# A nanobody against a Staphylococcus aureus DegV protein

The target is the DegV domain-containing 15.5 kDa protein of Staphylococcus aureus.

Target sequence: MAKQIIVTDSTSDLSHEYLKQHNIHVIPLSLTIDGKSYTDQADISSSEYIDHIENDADVKTSQPPIGRFIETYEQLAQDDVEIISIHLSSGLSGTYNTAVQASHMVDGNITVIDSKSISFGLGYQIKQIVELVLLQSKKI

Starting nanobody, numbered sequentially along the chain: EVQLVESGGGLVQPGRSLTLSCAASGFTFSDYAMGWYRQAPGKQRELVAAIAGESTYYADSVKGRFTISRDNAKNSIYLQMNSLRPEDTALYYCAAASITYKGPYWGQGTQVTVSS

Backbone model:
């Protein structure tokens, strides 16, 4: 049975405690809000980010560079490991496409998922993946 | 049909420079991440540099010495290799990664030998 490791980006709205408990790896995005730059999760929370969007702020994301994905995947790719990499909607960011391209350049068992969601919706999908992994473990 | 053709390899002295080129055909160039791999005898192939849009990646062993670039009009990528060392001796491969197919497409490689 392959060990499964979840990789996601910093837009998931999951608590630090949840991420640590389930060994979920986070690749941070950079955000520009009305011309000011922030590192997601380090400088600004998901709720603050959504508040700016709701107030019609000029919000731009800077997707992680391909090298960040390659480095992460290479560090995690081992025999009998499946990497499940799930990201915010491809309609909002090039993050998903960049992750797919990186996964095709790294030797490893990597599945990349377009959540078609952000924040609360992305976090929910990650929780569903964690539950499926637990159910798979119980059946063995 | 995807084709990748490398050129520019050769024998050079330590501390010198080379520029590798890779010409691509058979696909929409902007849809692919491109990269350079190298494989020395008896070693595993390693990713040296990659480019997707404007973002780049470099292996730690080449950071500051190698620069990857792309010319979309010529469907080409380049690897500028400065301050070459004997440990850079390898067969260098161009690669192209899409969002639809697992694994990159490969060129046939060009040999770089750094020796006194």
């Amino acid at each position: 049975m392959a060990k499964q490791i979840i990789v996601t980006d910093s837009t998931s709205d999951l608590s630090h405690e949840y991420l640590k408990q389930h060994n979920i790896h986070v690749i941070p995005l950079s955000l520009t809000i009305d011309g000011k730059s922030y590192t997601d999760q380090a400088d600004i929370s998901s709720s603050e980010y959504i508040d700016h969007i709701e107030n019609d702020a000029d919000v731009k994301t800077s997707q992680p560079p391909i090298g960040r994905f390659i480095e992460t995947y290479e560090q995690l790719a081992q025999d009998d490991v499946e990497i499940i990499s799930i990201h915010l909607s491809s309609g909002l960011s090039g993050t998903y496409n960049t992750a797919v391209q990186a996964s095709h350049m790294v030797d490893g068992n990597i599945t990349v998922i377009d959540s078609k969601s952000i924040s609360f919706g992305l976090g929910y999908q990650i929780k569903q993946i964690v539950e499926l992994v637990l159910l798979q473990s119980k059946k063995i | 049909e995807v084709q990748l053709v490398e050129s520019g390899g050769g024998l050079v002295q330590p501390g010198r420079s080379l520029t590798l080129s890779c010409a691509a055909s058979g696909f929409t160039f902007s849809d692919y991440a491109m990269g350079w791999y190298r494989q020395a005898p008896g070693k595993q192939r390693e990713l040296v540099a990659a480019i997707a849009g404007e973002s780049t990646y470099y292996a730690d062993s080449v950071k500051g010495r190698f620069t990857i670039s792309r010319d979309n009009a010529k469907n080409s990528i380049y690897l500028q290799m400065n301050s070459l060392r004997p440990e850079d001796t390898a067969l260098y491969y161009c690669a192209a990664a899409s969002i639809t197919y697992k694994g990159p497409y490969w060129g046939q490689g060009t040999q770089v030998t750094v020796s006194s």

Every structure and binding effect described here is computed rather than measured.

## Trial 1

Once tyrosine 57 is changed to asparagine and serine 98 to phenylalanine, the binder is predicted to grip far more loosely than the starting design, which remains the current lead. Tyr57, in CDR2, lies against the target's helical Gly67, Ile70 and Glu71, while the backbone of Ser98, in CDR3, hydrogen-bonds to target His104. The variant has no reliable pose; lost aromatic surface or added bulk could be responsible.

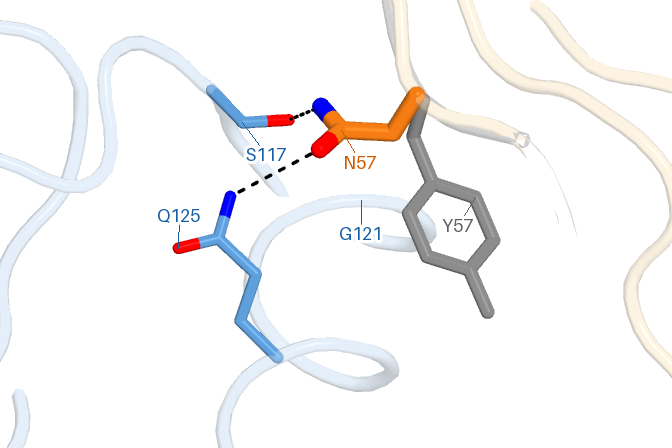
Tyrosine 57 (gray) to asparagine (orange), with the old binder overlaid on the new pose near target Ser117, Gly121 and Gln125 (blue). These views use one predicted model apiece and draw its polar contacts as dashes; the text counts only contacts that most of the models share.

## Trial 2

In a word, the prediction for phenylalanine 29 to valine with tyrosine 101 to arginine is worse, and by a wide margin. Phe29, in CDR1, has no lasting target contact, whereas Tyr101, in CDR3, bonds through its backbone to target His104. The variant cannot be placed confidently, leaving the cause open.

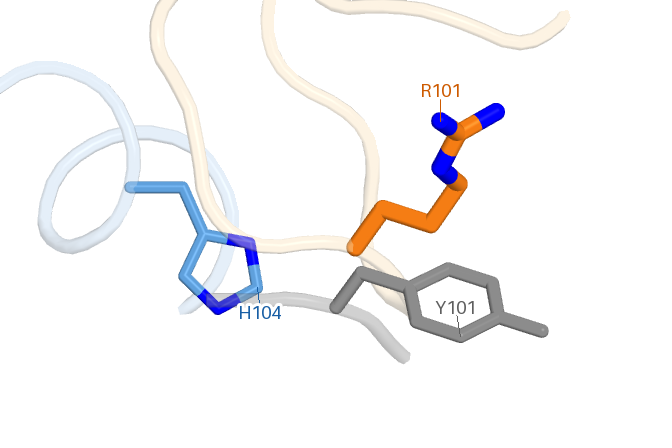
Tyrosine 101 to arginine, beside target His104.

## Trial 3

The computed verdict on alanine 33 to leucine with lysine 102 to phenylalanine is greatly reduced binding. In the current lead, Ala33 of CDR1 rests on target Gln101 and Lys102 of CDR3 on target His104. Bulkier side chains may fit poorly against this helix, but no dependable pose confirms it.

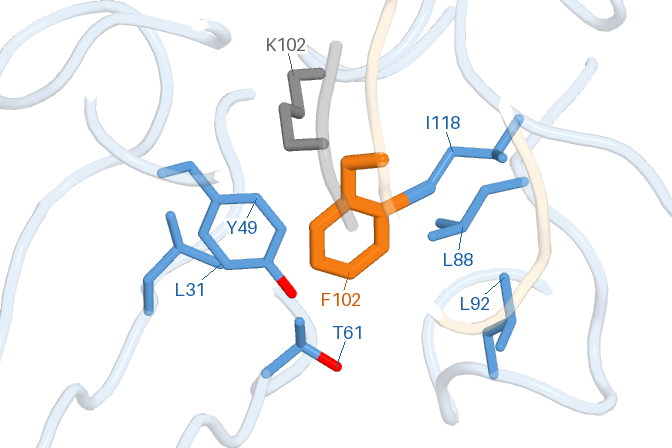
Lysine 102 to phenylalanine, with the old binder overlaid on the new pose near target Leu31, Tyr49, Leu88 and Leu92.

## Trial 4

Relative to the current lead, glycine 53 to aspartate with tyrosine 101 to arginine makes the predicted interaction far weaker. Gly53, in CDR2, has no persistent target contact to lose, and the variant's placement is uncertain. Arg101 is shared with trial 2, which raises suspicion without isolating its effect.

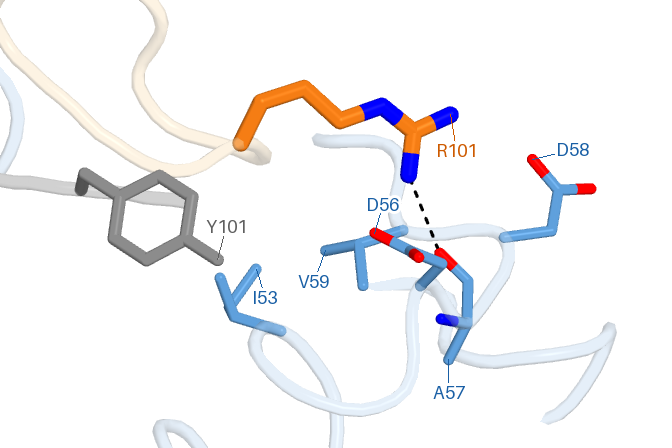
Tyrosine 101 to arginine, with the old binder overlaid on the new pose near target Ile53, Asp56 and Asp58.

## Trial 5

Once serine 98 becomes glutamine and threonine 100 becomes tyrosine, the binder is expected to grip about as tightly as the current lead. Gln98 keeps the backbone bond to target His104, which Thr100 only grazes and Tyr100 does not steadily reach. Binder Leu47 gains contact with target Met105 and binder Tyr57 bonds to target Glu74, but binder Ile99 leaves target Val100. These shifts may offset each other, and neither substitution is kept.

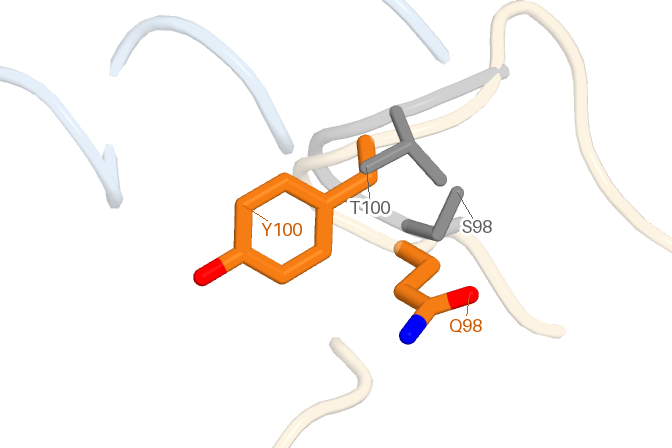
Serine 98 to glutamine and threonine 100 to tyrosine, with no target residue near enough to draw.

## Trial 6

Summed up briefly, the prediction for tyrosine 57 to tryptophan with alanine 97 to serine is probably worse. The larger ring keeps target Gly67 but trades Ile70 and Glu71 for Pro65. Ser97, in CDR3, still touches target Met105 and adds a hydrogen bond to the backbone of target Gln101.

The binder also shifts. Its Pro104 meets target Met105, but its Ala50 loses that residue, and its Asp31 and Tyr37 lose their hydrogen bonds to target Gln101 and Met105, respectively. The losses seem to outweigh the gains, and the current lead stands.

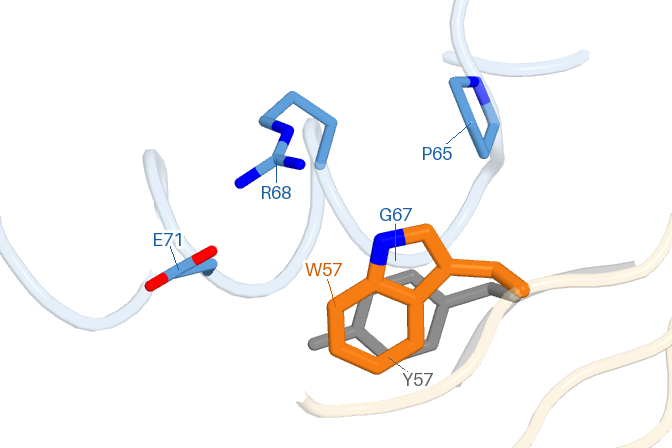
Tyrosine 57 to tryptophan, with the old binder overlaid on the new pose near target Pro65, Gly67, Arg68 and Glu71.

## Trial 7

The verdict on serine 55 to valine with lysine 102 to arginine is sharply reduced predicted binding. Ser55, in CDR2, sits against Pro65 in a target loop. Valine replaces its small polar side chain with a branched hydrocarbon, while arginine keeps lysine's charge in a broader group. Without a trustworthy pose, neither can be singled out.

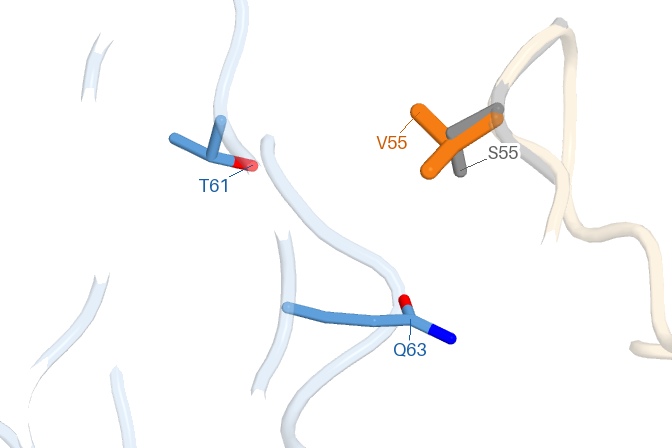
Serine 55 to valine, with the old binder overlaid on the new pose near target Thr61 and Gln63.

## Trial 8

Compared with the current lead, alanine 33 to leucine with glycine 103 to threonine makes the modelled interaction much weaker. Gly103, in CDR3, only brushes target His104, and the variant finds no convincing placement. Both trials containing Leu33 fare badly, consistent with crowding at target Gln101, though neither tests it alone.

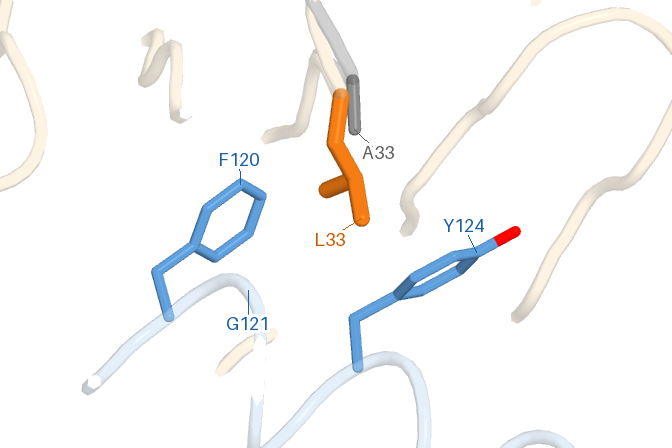
Alanine 33 to leucine, with the old binder overlaid on the new pose near target Phe120, Gly121 and Tyr124.

## Trial 9

With threonine 100 changed to asparagine and glycine 103 to alanine, the binder is predicted to hold on far more loosely than the current lead. Both original residues merely skim target His104, and the new pose is unreliable. The contacts do not explain so large a loss.

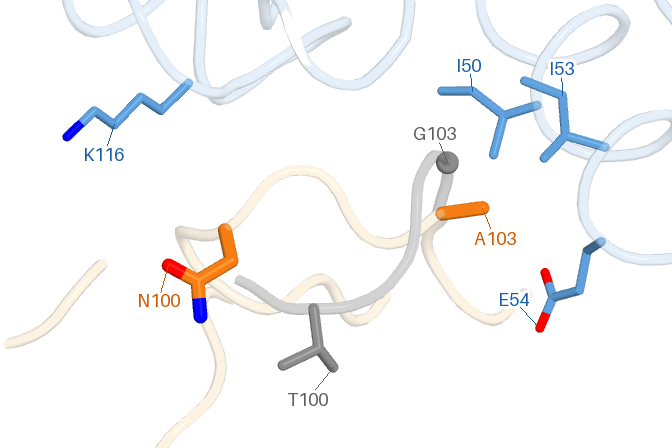
Glycine 103 to alanine and threonine 100 to asparagine, with the old binder overlaid on the new pose near target Ile50, Ile53, Glu54 and Lys116.

## Trial 10

In short, serine 55 to leucine with lysine 102 to glycine is predicted to be far worse. Leucine adds bulk where serine meets target Pro65, and glycine removes the side chain that leans on target His104 while making CDR3 more flexible. Either could matter, but no credible pose distinguishes them.

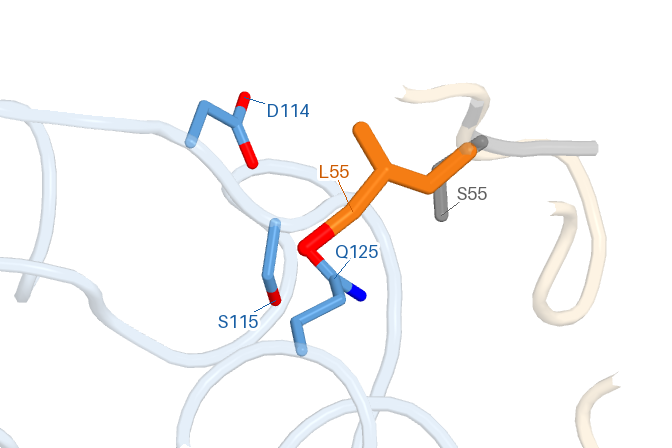
Serine 55 to leucine, with the old binder overlaid on the new pose near target Asp114, Ser115 and Gln125.

## Trial 11

The computed verdict on tyrosine 101 to arginine alone is greatly reduced binding. In the starting sequence, this substitution suffices to leave the binder without a well-defined pose. Tyr101 bonds to target His104 through backbone atoms that arginine also has, so that contact does not explain the result.

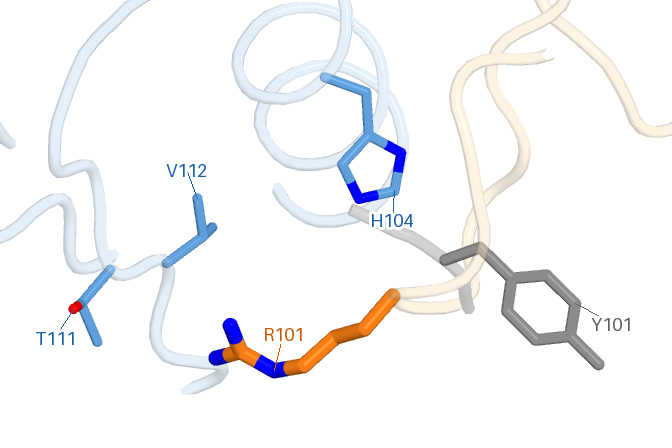
Tyrosine 101 to arginine, with target His104, Thr111 and Val112.

## Trial 12

Relative to the current lead, serine 98 to proline makes the predicted interaction stronger. Proline packs against target His104, and the backbone bonds to that histidine from binder residues 98 and 101 give way to one from Thr100. Binder Tyr57 bonds to target Glu74 and binder Ala97 meets target Gln101, although binder Ile99 loses target Val100.

Proline's ring restricts the backbone and may hold CDR3 in a shape suited to the helix. This variant becomes the current lead.

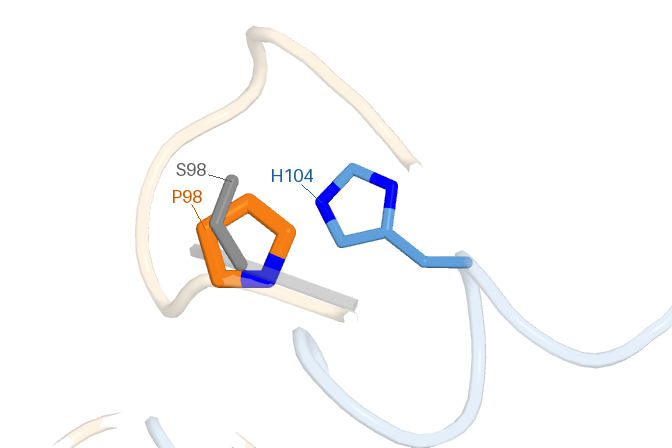
Serine 98 to proline, beside target His104.

## Trial 13

Once serine 55 becomes glycine and glycine 103 becomes aspartate, the binder is expected to grip more tightly than the current lead. In that lead, Ser55 touches target Pro65 and hydrogen-bonds to the backbone of target Ile66. Gly55 scarcely reaches either, and Asp103 has no steady target partner.

The gains appear elsewhere: binder Tyr57 packs against target Glu74, and framework Lys63 forms a salt bridge with target Glu71. The benefit may therefore be indirect and cannot be assigned to either substitution. Both are carried forward with Pro98.

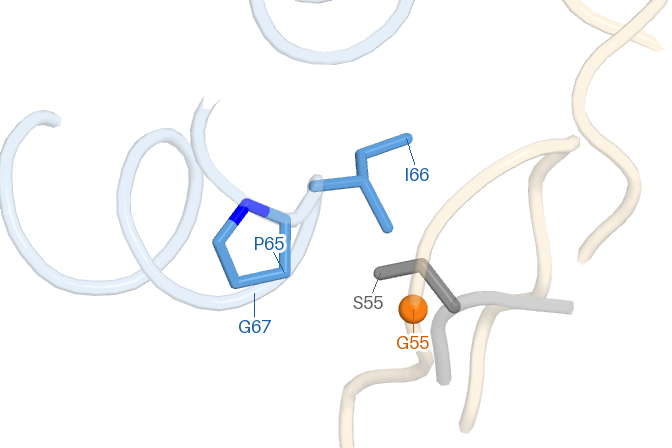
Serine 55 to glycine, with target Pro65, Ile66 and Gly67.

## Trial 14

Put briefly, the prediction for glycine 55 to serine with tyrosine 101 to arginine is slightly better, and both are kept. Ser55 regains target Pro65 and the bond to Ile66. Where Tyr101 only grazes target Tyr96, His104 and Val112, Arg101 bonds to His104 through its backbone.

Binder Pro98 exchanges packing for a backbone bond to that histidine, while Thr100 loses its own. Binder Ile99 recovers target Val100, and Tyr57 stops packing against target Glu74. Arginine's contrast with trial 11 suggests that neighbouring Pro98 and Asp103 alter what CDR3 tolerates, though the small gain could belong to serine.

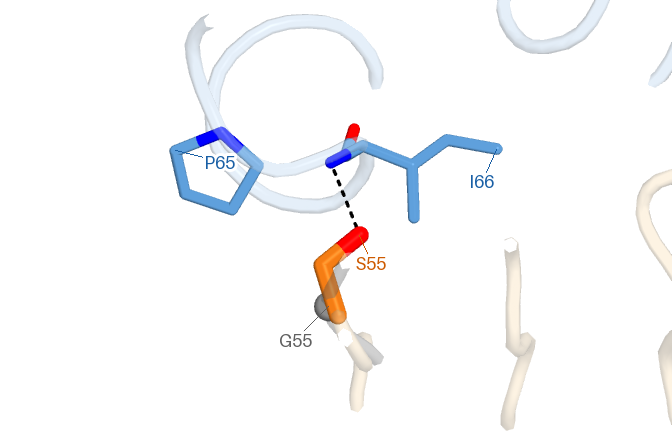
Glycine 55 to serine, with target Pro65 and Ile66.

## Trial 15

The verdict on tyrosine 57 to serine with arginine 101 to glutamine is greatly reduced predicted binding, so neither is kept. The binder's new glutamine preserves the backbone bond to target His104. Ser57, however, hardly reaches target Gly67, Ile70 and Glu71, and lacks tyrosine's bond to Glu74. Losing tyrosine is the likelier cause, although it is not isolated.

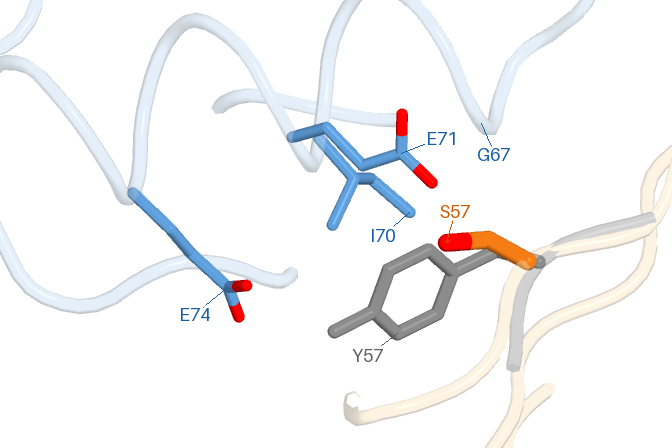
Tyrosine 57 to serine, with target Gly67, Ile70, Glu71 and Glu74.

## What the target wants from a binder

The best design comes from trial 14 and carries serine 98 to proline, tyrosine 101 to arginine and glycine 103 to aspartate. It is predicted to bind far better than the start, with moderate confidence in its interface.

Final sequence: EVQLVESGGGLVQPGRSLTLSCAASGFTFSDYAMGWYRQAPGKQRELVAAIAGESTYYADSVKGRFTISRDNAKNSIYLQMNSLRPEDTALYYCAAAPITRKDPYWGQGTQVTVSS

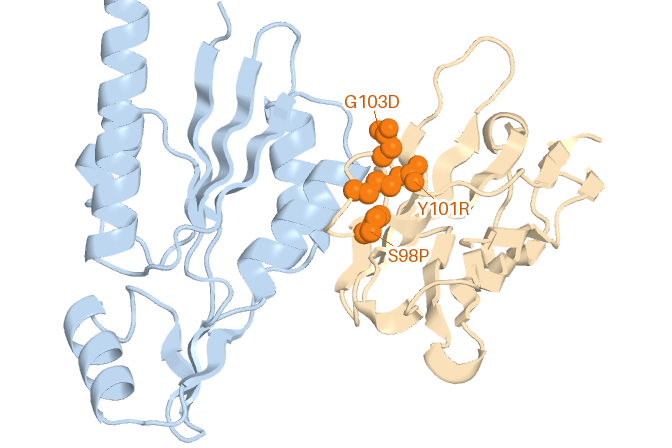
The final complex, with the target pale blue, the binder pale orange and side chains that differ from the start as orange spheres.

Along the target helix bearing Asn97, Val100, Gln101 and His104, the predictions favor proline at binder position 98, packing from hydrophobic Ile99 and long Lys102, and backbone hydrogen bonds from positions 31, 98 and 101. Small Ala33 fits against target Gln101. Target Met105 is met by the binder's nonpolar Leu47, Ala50 and Ala97, and by Tyr37, which also bonds to its backbone.

From target Pro65 to Glu74, they favor tyrosine at binder position 57, offering a ring for packing and a hydroxyl for Glu74, and positive Lys63 opposite Glu71. Small residues suit binder positions 52 and 55, beside target Ile66 and Pro65.

The predictions discourage replacing binder Tyr57 or Lys102 and placing larger hydrophobic side chains at 33 or 55, although these warnings all rest on paired substitutions. Arginine at 101 depends on context: it is strongly disfavored in the starting CDR3 but accommodated alongside Pro98 and Asp103.